Designing an antibody against a Sistotremastrum reelin domain-containing protein

A glutamate near the end of a short helix, with another glutamate beside it and an aspartate one turn away, marks this site on a reelin domain-containing protein from Sistotremastrum. The binder is an antibody Fv. All structures and binding effects described here are computed, and none has been measured.

Target sequence: MFSKIFITFIAAVAVTAQGIESGTLTQYTTIPSSFTCGDASGDGPVIAVSPDMLEEFGCGHTVTVFFGTGASATSATATIGQLDTGITSLGNIKGPIILFTALGATGPGPISVTWEP

Starting design: VH: QVQLQQSGPRLVRPSQTLSLTCAISGDSITTLLAGWSWIRQSPSRGLEWLGRTIWLGTFRNDYAVSVKSRITVNPDTSRNQFTLQLNSVTPEDTALYYCARTKKRRGSRGPAPFDYWGQGTLVTVSS VL: QSALTQPASVSGSPGQSITISCTGTSSDVGDYDYVNWYQQHPDKAPKVLLYEATKRASGVSSRFSGSKSGNTASLTISGLQAEDQADYHCSSALDRHTYVFGGGTKLTVL

Predicted complex (target, then binder):
Amino acid sequence: MFSKIFITFIAAVAVTAQGIESGTLTQYTTIPSSFTCGDASGDGPVIAVSPDMLEEFGCGHTVTVFFGTGASATSATATIGQLDTGITSLGNIKGPIILFTALGATGPGPISVTWEP
Amino acid sequence: QVQLQQSGPRLVRPSQTLSLTCAISGDSITTLLAGWSWIRQSPSRGLEWLGRTIWLGTFRNDYAVSVKSRITVNPDTSRNQFTLQLNSVTPEDTALYYCARTKKRRGSRGPAPFDYWGQGTLVTVSS
Amino acid sequence: QSALTQPASVSGSPGQSITISCTGTSSDVGDYDYVNWYQQHPDKAPKVLLYEATKRASGVSSRFSGSKSGNTASLTISGLQAEDQADYHCSSALDRHTYVFGGGTKLTVL
Repeated sequence: MFSKIFITFIAAVAVTAQGIESGTLTQYTTIPSSFTCGDASGDGPVIAVSPDMLEEFGCGHTVTVFFGTGASATSATATIGQLDTGITSLGNIKGPIILFTALGATGPGPISVTWEP
Repeated sequence: QVQLQQSGPRLVRPSQTLSLTCAISGDSITTLLAGWSWIRQSPSRGLEWLGRTIWLGTFRNDYAVSVKSRITVNPDTSRNQFTLQLNSVTPEDTALYYCARTKKRRGSRGPAPFDYWGQGTLVTVSS
Repeated sequence: QSALTQPASVSGSPGQSITISCTGTSSDVGDYDYVNWYQQHPDKAPKVLLYEATKRASGVSSRFSGSKSGNTASLTISGLQAEDQADYHCSSALDRHTYVFGGGTKLTVL
């Protein structure tokens, strides 16, 4: 068992340490024809985040997304490249179907995830 | 090189609106993740962040609670500048006013520091 | 009144090390690495020294270092020089997008 200083899996609060975020992953209804970050969106599946998370991490930042718990948990990498002003919970993200597939999940969500930079 | 040039009146009467302008050269007010802030300094209260505008594909404004009811920060993309309006000033608003930039760097986390500052404008609020 | 507490003044002699503290709460200092440090010489605008509590800004001497323990961030200046005589300010963020400053610390080099 390990945790960052003051980082815990606390229900109903966004992750407060600069380590792990918890929330939902929802599939893009339509993949944006151009991302907010443009060419700086990175190489992975591009995820959309809240305004605060885009400011926190910046464009092209690689994250690891986790789905499930325990021995059956899965993970996949993604990059931050899209702003979604409709995302008000800090840990909520949107992503393409290929991210769901990499996690062993199906769209359109929402599915519970954690993700870390 | 980024430069922030301030202008505006140095004497304002109580109850009036303090208005200052910060002109930007060497960068754009619409640079993604660049924030444009007003900060003031007085002997009694030190440095005090007042508010900002930030370009995230649209402008988002954030204000300090202490001045939120009186402050507006307005971006002007056509002139590449931003303004401070502080309404209903009192002598307690007498201070040295700075504009300053924050800019997110790749690989950094959290709110960026103020890396470029204007020259400062001493504003006196008195009758 | 500032949200972050700094000592009003510190002093040291050339060659010594000094430390300036910046104490806040878990939400502005303890839980996050949002603390920045600025040096300000008389009649000049502040200049960033450190960001993310410990990282040096470009061109800043390795004599300046930062640390954080609990709700207190610290700036340490080693090998104190006369040119280090200045005001030092810490800042942090509230809710990831608003800033607060400490009250400032006047460093005197004796």

Numbering runs sequentially along each chain, not by an antibody scheme. Binder residues are labelled heavy or light, and all others belong to the target. That glutamate is E56, and its acidic neighbors are E55 and D52. At the start they pair with light R96, heavy R52 and heavy R60, respectively. Each design is made from, and compared with, the best one so far, called the parent.

What follows from G to A at position 107 together with P to R at position 111, both in heavy CDR-H3? Neither original residue keeps a steady contact with the target.

Result: The calculation favors this design, which becomes the parent. The pose shifts, heavy A107 makes a backbone hydrogen bond with C59, and heavy R111 forms a salt bridge with E56, while heavy G110 loses its backbone bond to E56. Added positive charge plausibly suits the acidic helix, but neither substitution can be credited alone.

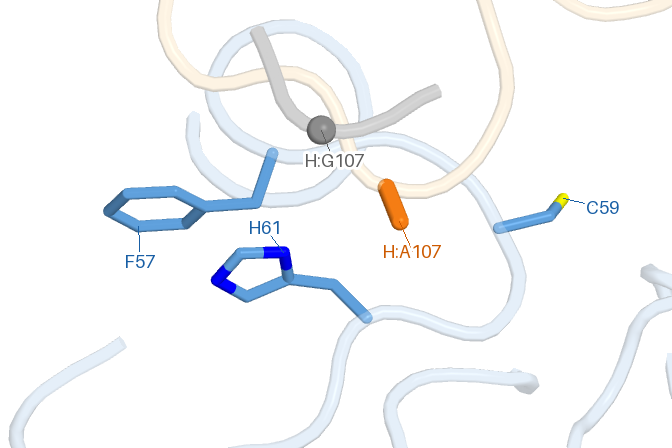
G to A at heavy position 107, with the old residue gray, the new one orange, and target F57, C59 and H61 blue. The close-ups each come from a single predicted structure, whose polar contacts are dashed; a bond that most other predictions lack is treated as absent in the text.

What does R to N at heavy position 60 do? This CDR-H2 arginine now forms salt bridges with D52 and E55.

Result: A predicted loss, so the parent stays. The asparagine finds no lasting contact, the pose shifts, and heavy A107 loses its bond to C59. A short, neutral side chain probably cannot replace arginine's reach and charge.

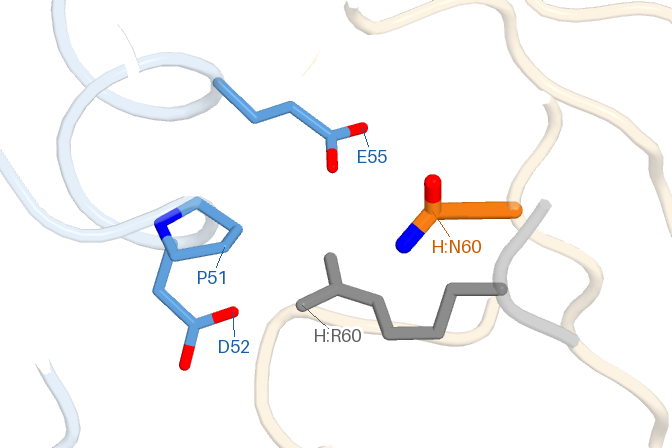
R to N at heavy position 60, with target P51, D52 and E55.

How does L to M at heavy position 56 fare? The leucine, in CDR-H2, rests against P51.

Result: Predicted binding is about the same, and leucine is kept. Methionine reaches E55 and L83 as well as P51, but the pose shifts and other contacts come and go, perhaps cancelling any benefit.

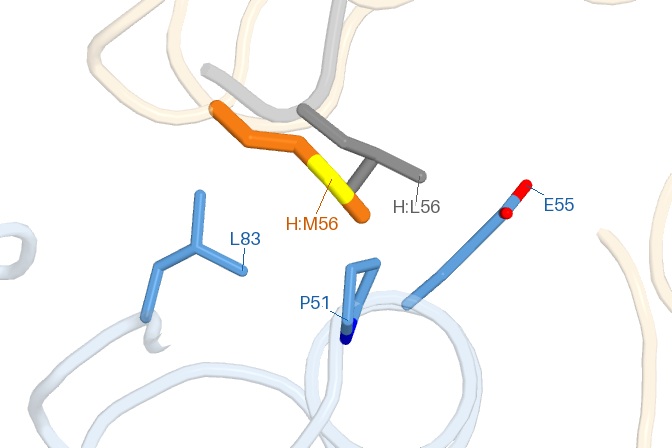
L to M at heavy position 56, with target P51, E55 and L83.

What about S to E at light position 27? This CDR-L1 serine has no stable contact with the target.

Result: The calculation shows no real preference, and the parent stands. Glutamate makes no steady contact either, which probably explains why its charge matters little.

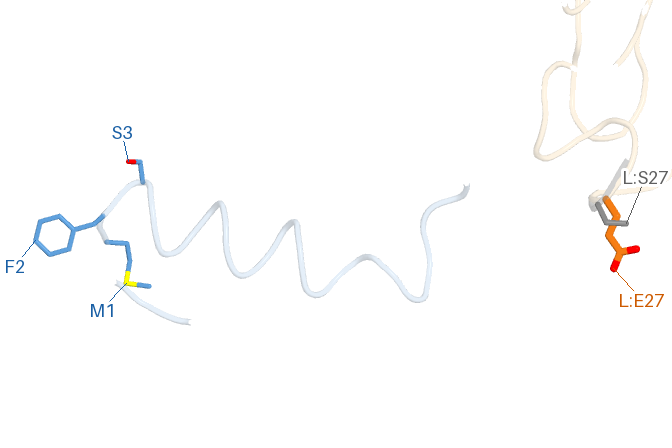
S to E at light position 27, with target M1, F2 and S3.

What happens with H to R at light position 97? The histidine, in CDR-L3, only grazes D52.

Result: By the model, this design is more likely to bind, and it becomes the parent. Arginine lies against D52 and forms a salt bridge with it. Its greater length and dependable positive charge likely suit the aspartate better than a mostly neutral histidine does.

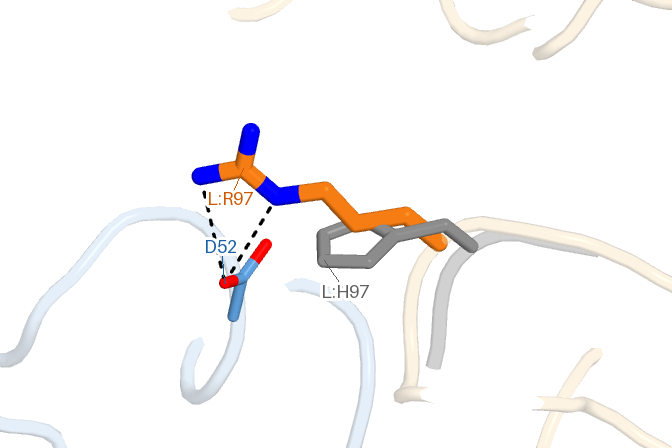
H to R at light position 97, with target D52.

How does R to T at light position 97 compare? The parent's arginine holds that salt bridge with D52.

Result: The calculation disfavors it, and arginine stays. Threonine scarcely reaches D52 and carries no charge, so the missing salt bridge is the likely cost.

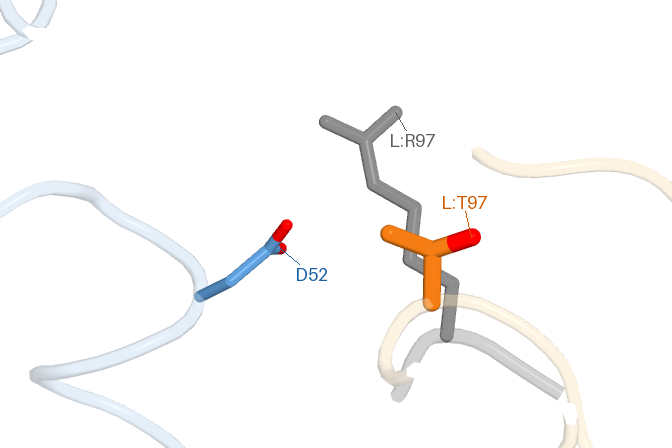
R to T at light position 97, with target D52.

What comes of L to Y at heavy position 32? This CDR-H1 leucine sits against T36, in a target loop.

Result: A large predicted loss, and the parent is retained. Tyrosine still meets T36, but heavy L33 loses its packing against E55, and heavy K104 against E55 and F57. The bulkier ring may disturb the fit along the helix, though these changes do not fully explain so large an effect.

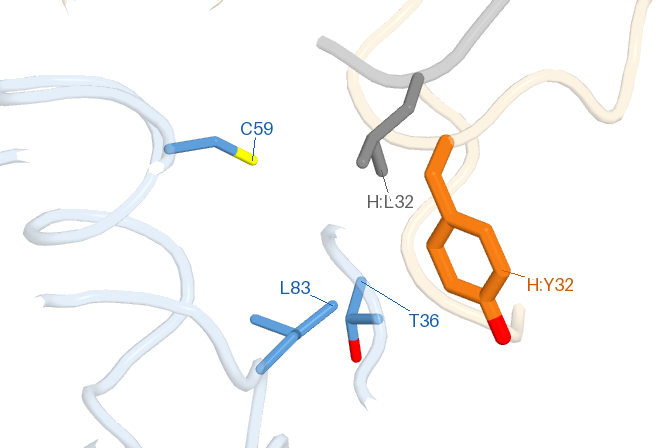
L to Y at heavy position 32, with target T36, C59 and L83.

What does R to Q at light position 97 do? The arginine it replaces lies against D52 and pairs with its charge.

Result: The model makes this design less likely to bind, so it is set aside. Glutamine, although longer than threonine, also just brushes D52. Together the variants suggest that polarity alone is not enough here, and that a long, positive side chain is what counts.

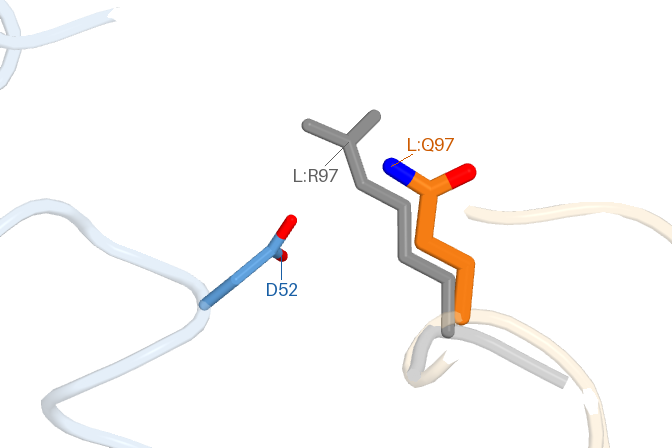
R to Q at light position 97, with target D52.

How does S to G at heavy position 108 fare? This CDR-H3 serine hydrogen-bonds to F57, backbone to backbone.

Result: A predicted gain, and the substitution is carried forward. Glycine keeps the same bond and no new contact appears, so the contacts do not explain the gain. Glycine's freer backbone may let the loop take its bound shape with less strain.

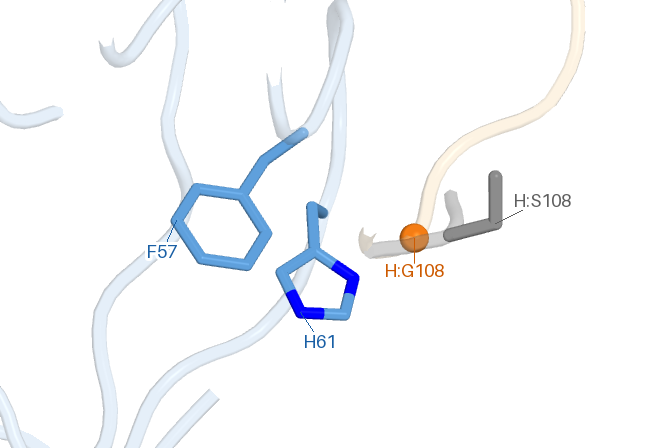
S to G at heavy position 108, with target F57 and H61.

What about D to N at light position 33? The aspartate, in CDR-L1, has no persistent partner on the target.

Result: The prediction is essentially unchanged, and the parent stays. Asparagine has no partner either. Removing a negative charge seems to do little this far from the target.

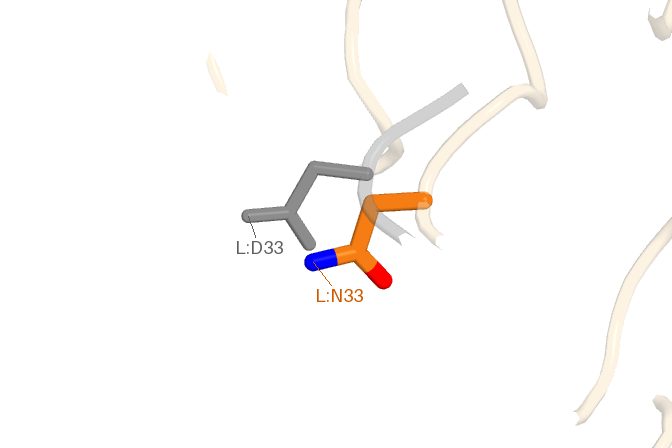
D to N at light position 33, with no target residue close enough to draw.

What follows from K to R at heavy position 104? This CDR-H3 lysine hydrogen-bonds to the backbone of E56 and lies along F57 and G58.

Result: The design is strongly disfavored by the calculation, and lysine stays. Arginine loses the hydrogen bond and only skims E55 through G58, while the salt bridge to E21 passes from heavy R109 to light R96. Since the charge is unchanged, shape is the likely cause: lysine's compact tip may fit the end of the helix where arginine's broad one cannot.

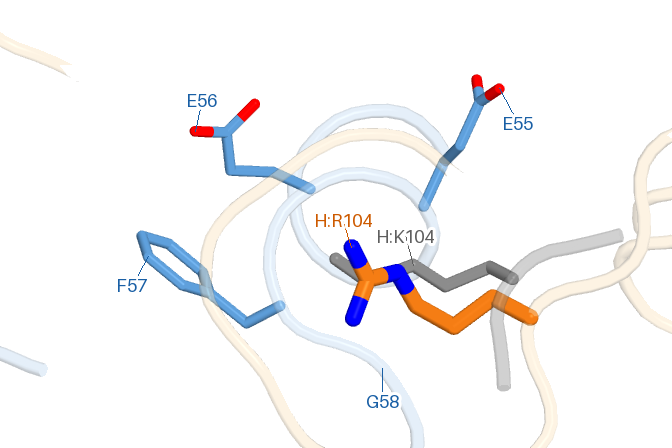
K to R at heavy position 104, with target E55, E56, F57 and G58.

What happens with Y to F at light position 32? The tyrosine, in CDR-L1, hydrogen-bonds to Q18.

Result: There is no clear predicted gain or loss, and tyrosine is kept. Phenylalanine packs against Q18 in place of the hydrogen bond, suggesting that the hydroxyl is dispensable in this parent.

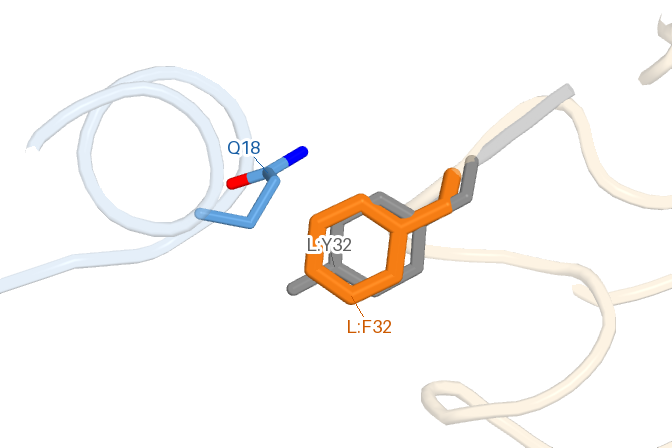
Y to F at light position 32, with target Q18.

How does D to Y at light position 31 compare? This CDR-L1 aspartate also hydrogen-bonds to Q18.

Result: The calculation favors it, and it becomes the parent. The new ring rests on Q18, and neighboring light Y32 gains packing against G19 and F57. Heavy R109 gives up salt bridges with E21 and E56 and bonds to the backbone of P117. The benefit may come from broader packing around the Q18 loop, though the rearrangement makes the cause uncertain.

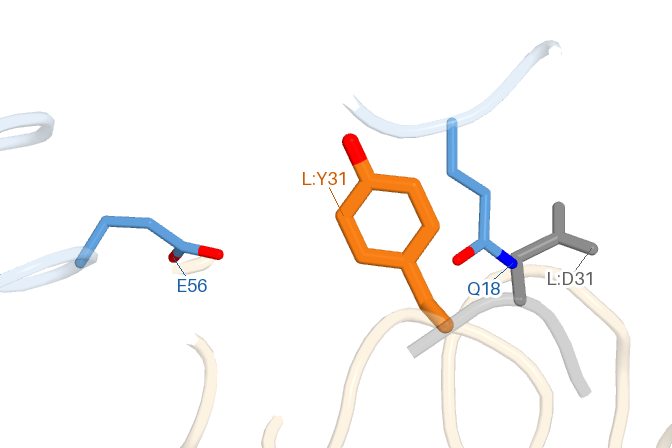
D to Y at light position 31, with target Q18 and E56.

What does R to N at heavy position 60 do in this newer parent? The arginine still bridges to D52 and E55.

Result: By the model, the design is much less likely to bind, and it is dropped. Asparagine makes only glancing contact with P51, L83 and T85. Heavy R109 also loses P117, and light Y31 loses Q18, so the salt bridges may help position the whole interface.

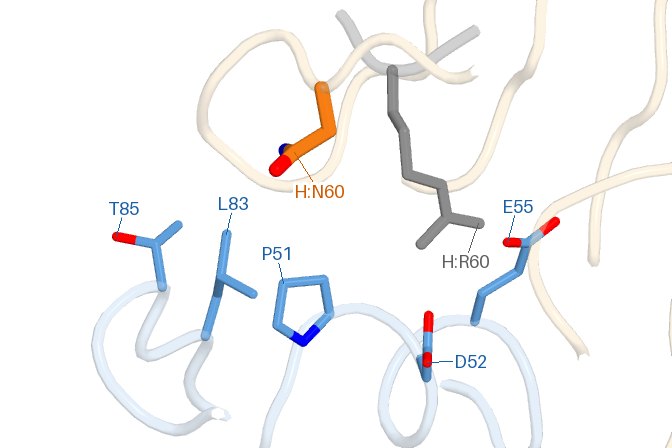
R to N at heavy position 60, with target P51, D52, E55, L83 and T85.

What comes of R to H at heavy position 60? The residue replaced is the same arginine, paired with D52 and E55.

Result: A predicted loss, and the parent stands. Histidine settles against P51 but forms no salt bridge. Like asparagine, it probably lacks the length and charge to engage the acids.

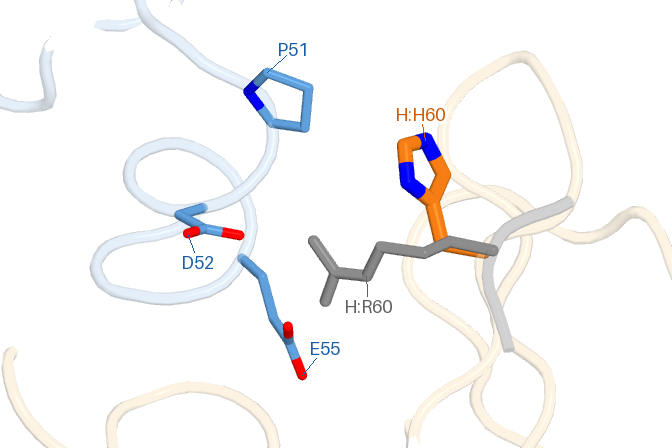
R to H at heavy position 60, with target P51, D52 and E55.

The best design overall carries G to A at position 107, S to G at 108 and P to R at 111 in the heavy chain, with D to Y at position 31 and H to R at 97 in the light chain. The calculation strongly favors it over the start, and its interface is predicted with confidence.

Final design: VH: QVQLQQSGPRLVRPSQTLSLTCAISGDSITTLLAGWSWIRQSPSRGLEWLGRTIWLGTFRNDYAVSVKSRITVNPDTSRNQFTLQLNSVTPEDTALYYCARTKKRRAGRGRAPFDYWGQGTLVTVSS VL: QSALTQPASVSGSPGQSITISCTGTSSDVGYYDYVNWYQQHPDKAPKVLLYEATKRASGVSSRFSGSKSGNTASLTISGLQAEDQADYHCSSALDRRTYVFGGGTKLTVL

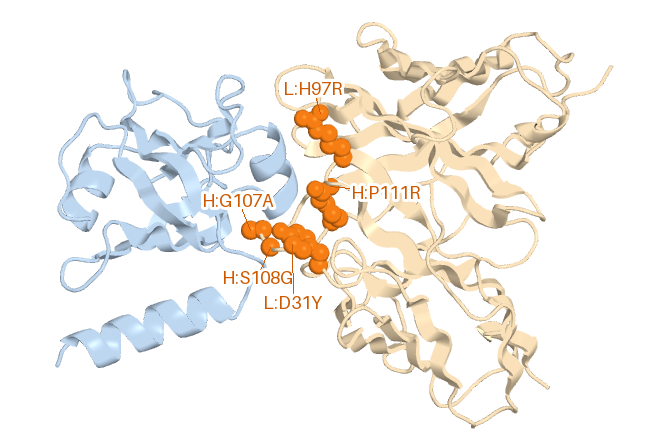
The final complex, with the target pale blue, the binder pale orange, and side chains that differ from the start as orange spheres.

Against this target, the predictions favor surrounding the acidic helix with arginines. Heavy R60 pairs with D52 and E55, and light R97 with D52, and every alternative tried at either position is disfavored. Heavy R52 engages E55, heavy R111 engages E55 and E56, and light R96 engages E21 and E56, though none of these is tested alone.

At the end of the helix, the model prefers lysine at heavy position 104 for the E56 backbone, and glycine at heavy position 108 beside F57 and H61. Around Q18 it favors aromatic rings, with tyrosine at light position 31 and either tyrosine or phenylalanine at light position 32.

The predictions argue against shorter, neutral side chains facing D52, against tyrosine in place of leucine at heavy position 32, and against assuming that arginine can stand in for lysine. Charge changes at positions without a steady target contact, such as light 27 and 33, bring no expected benefit.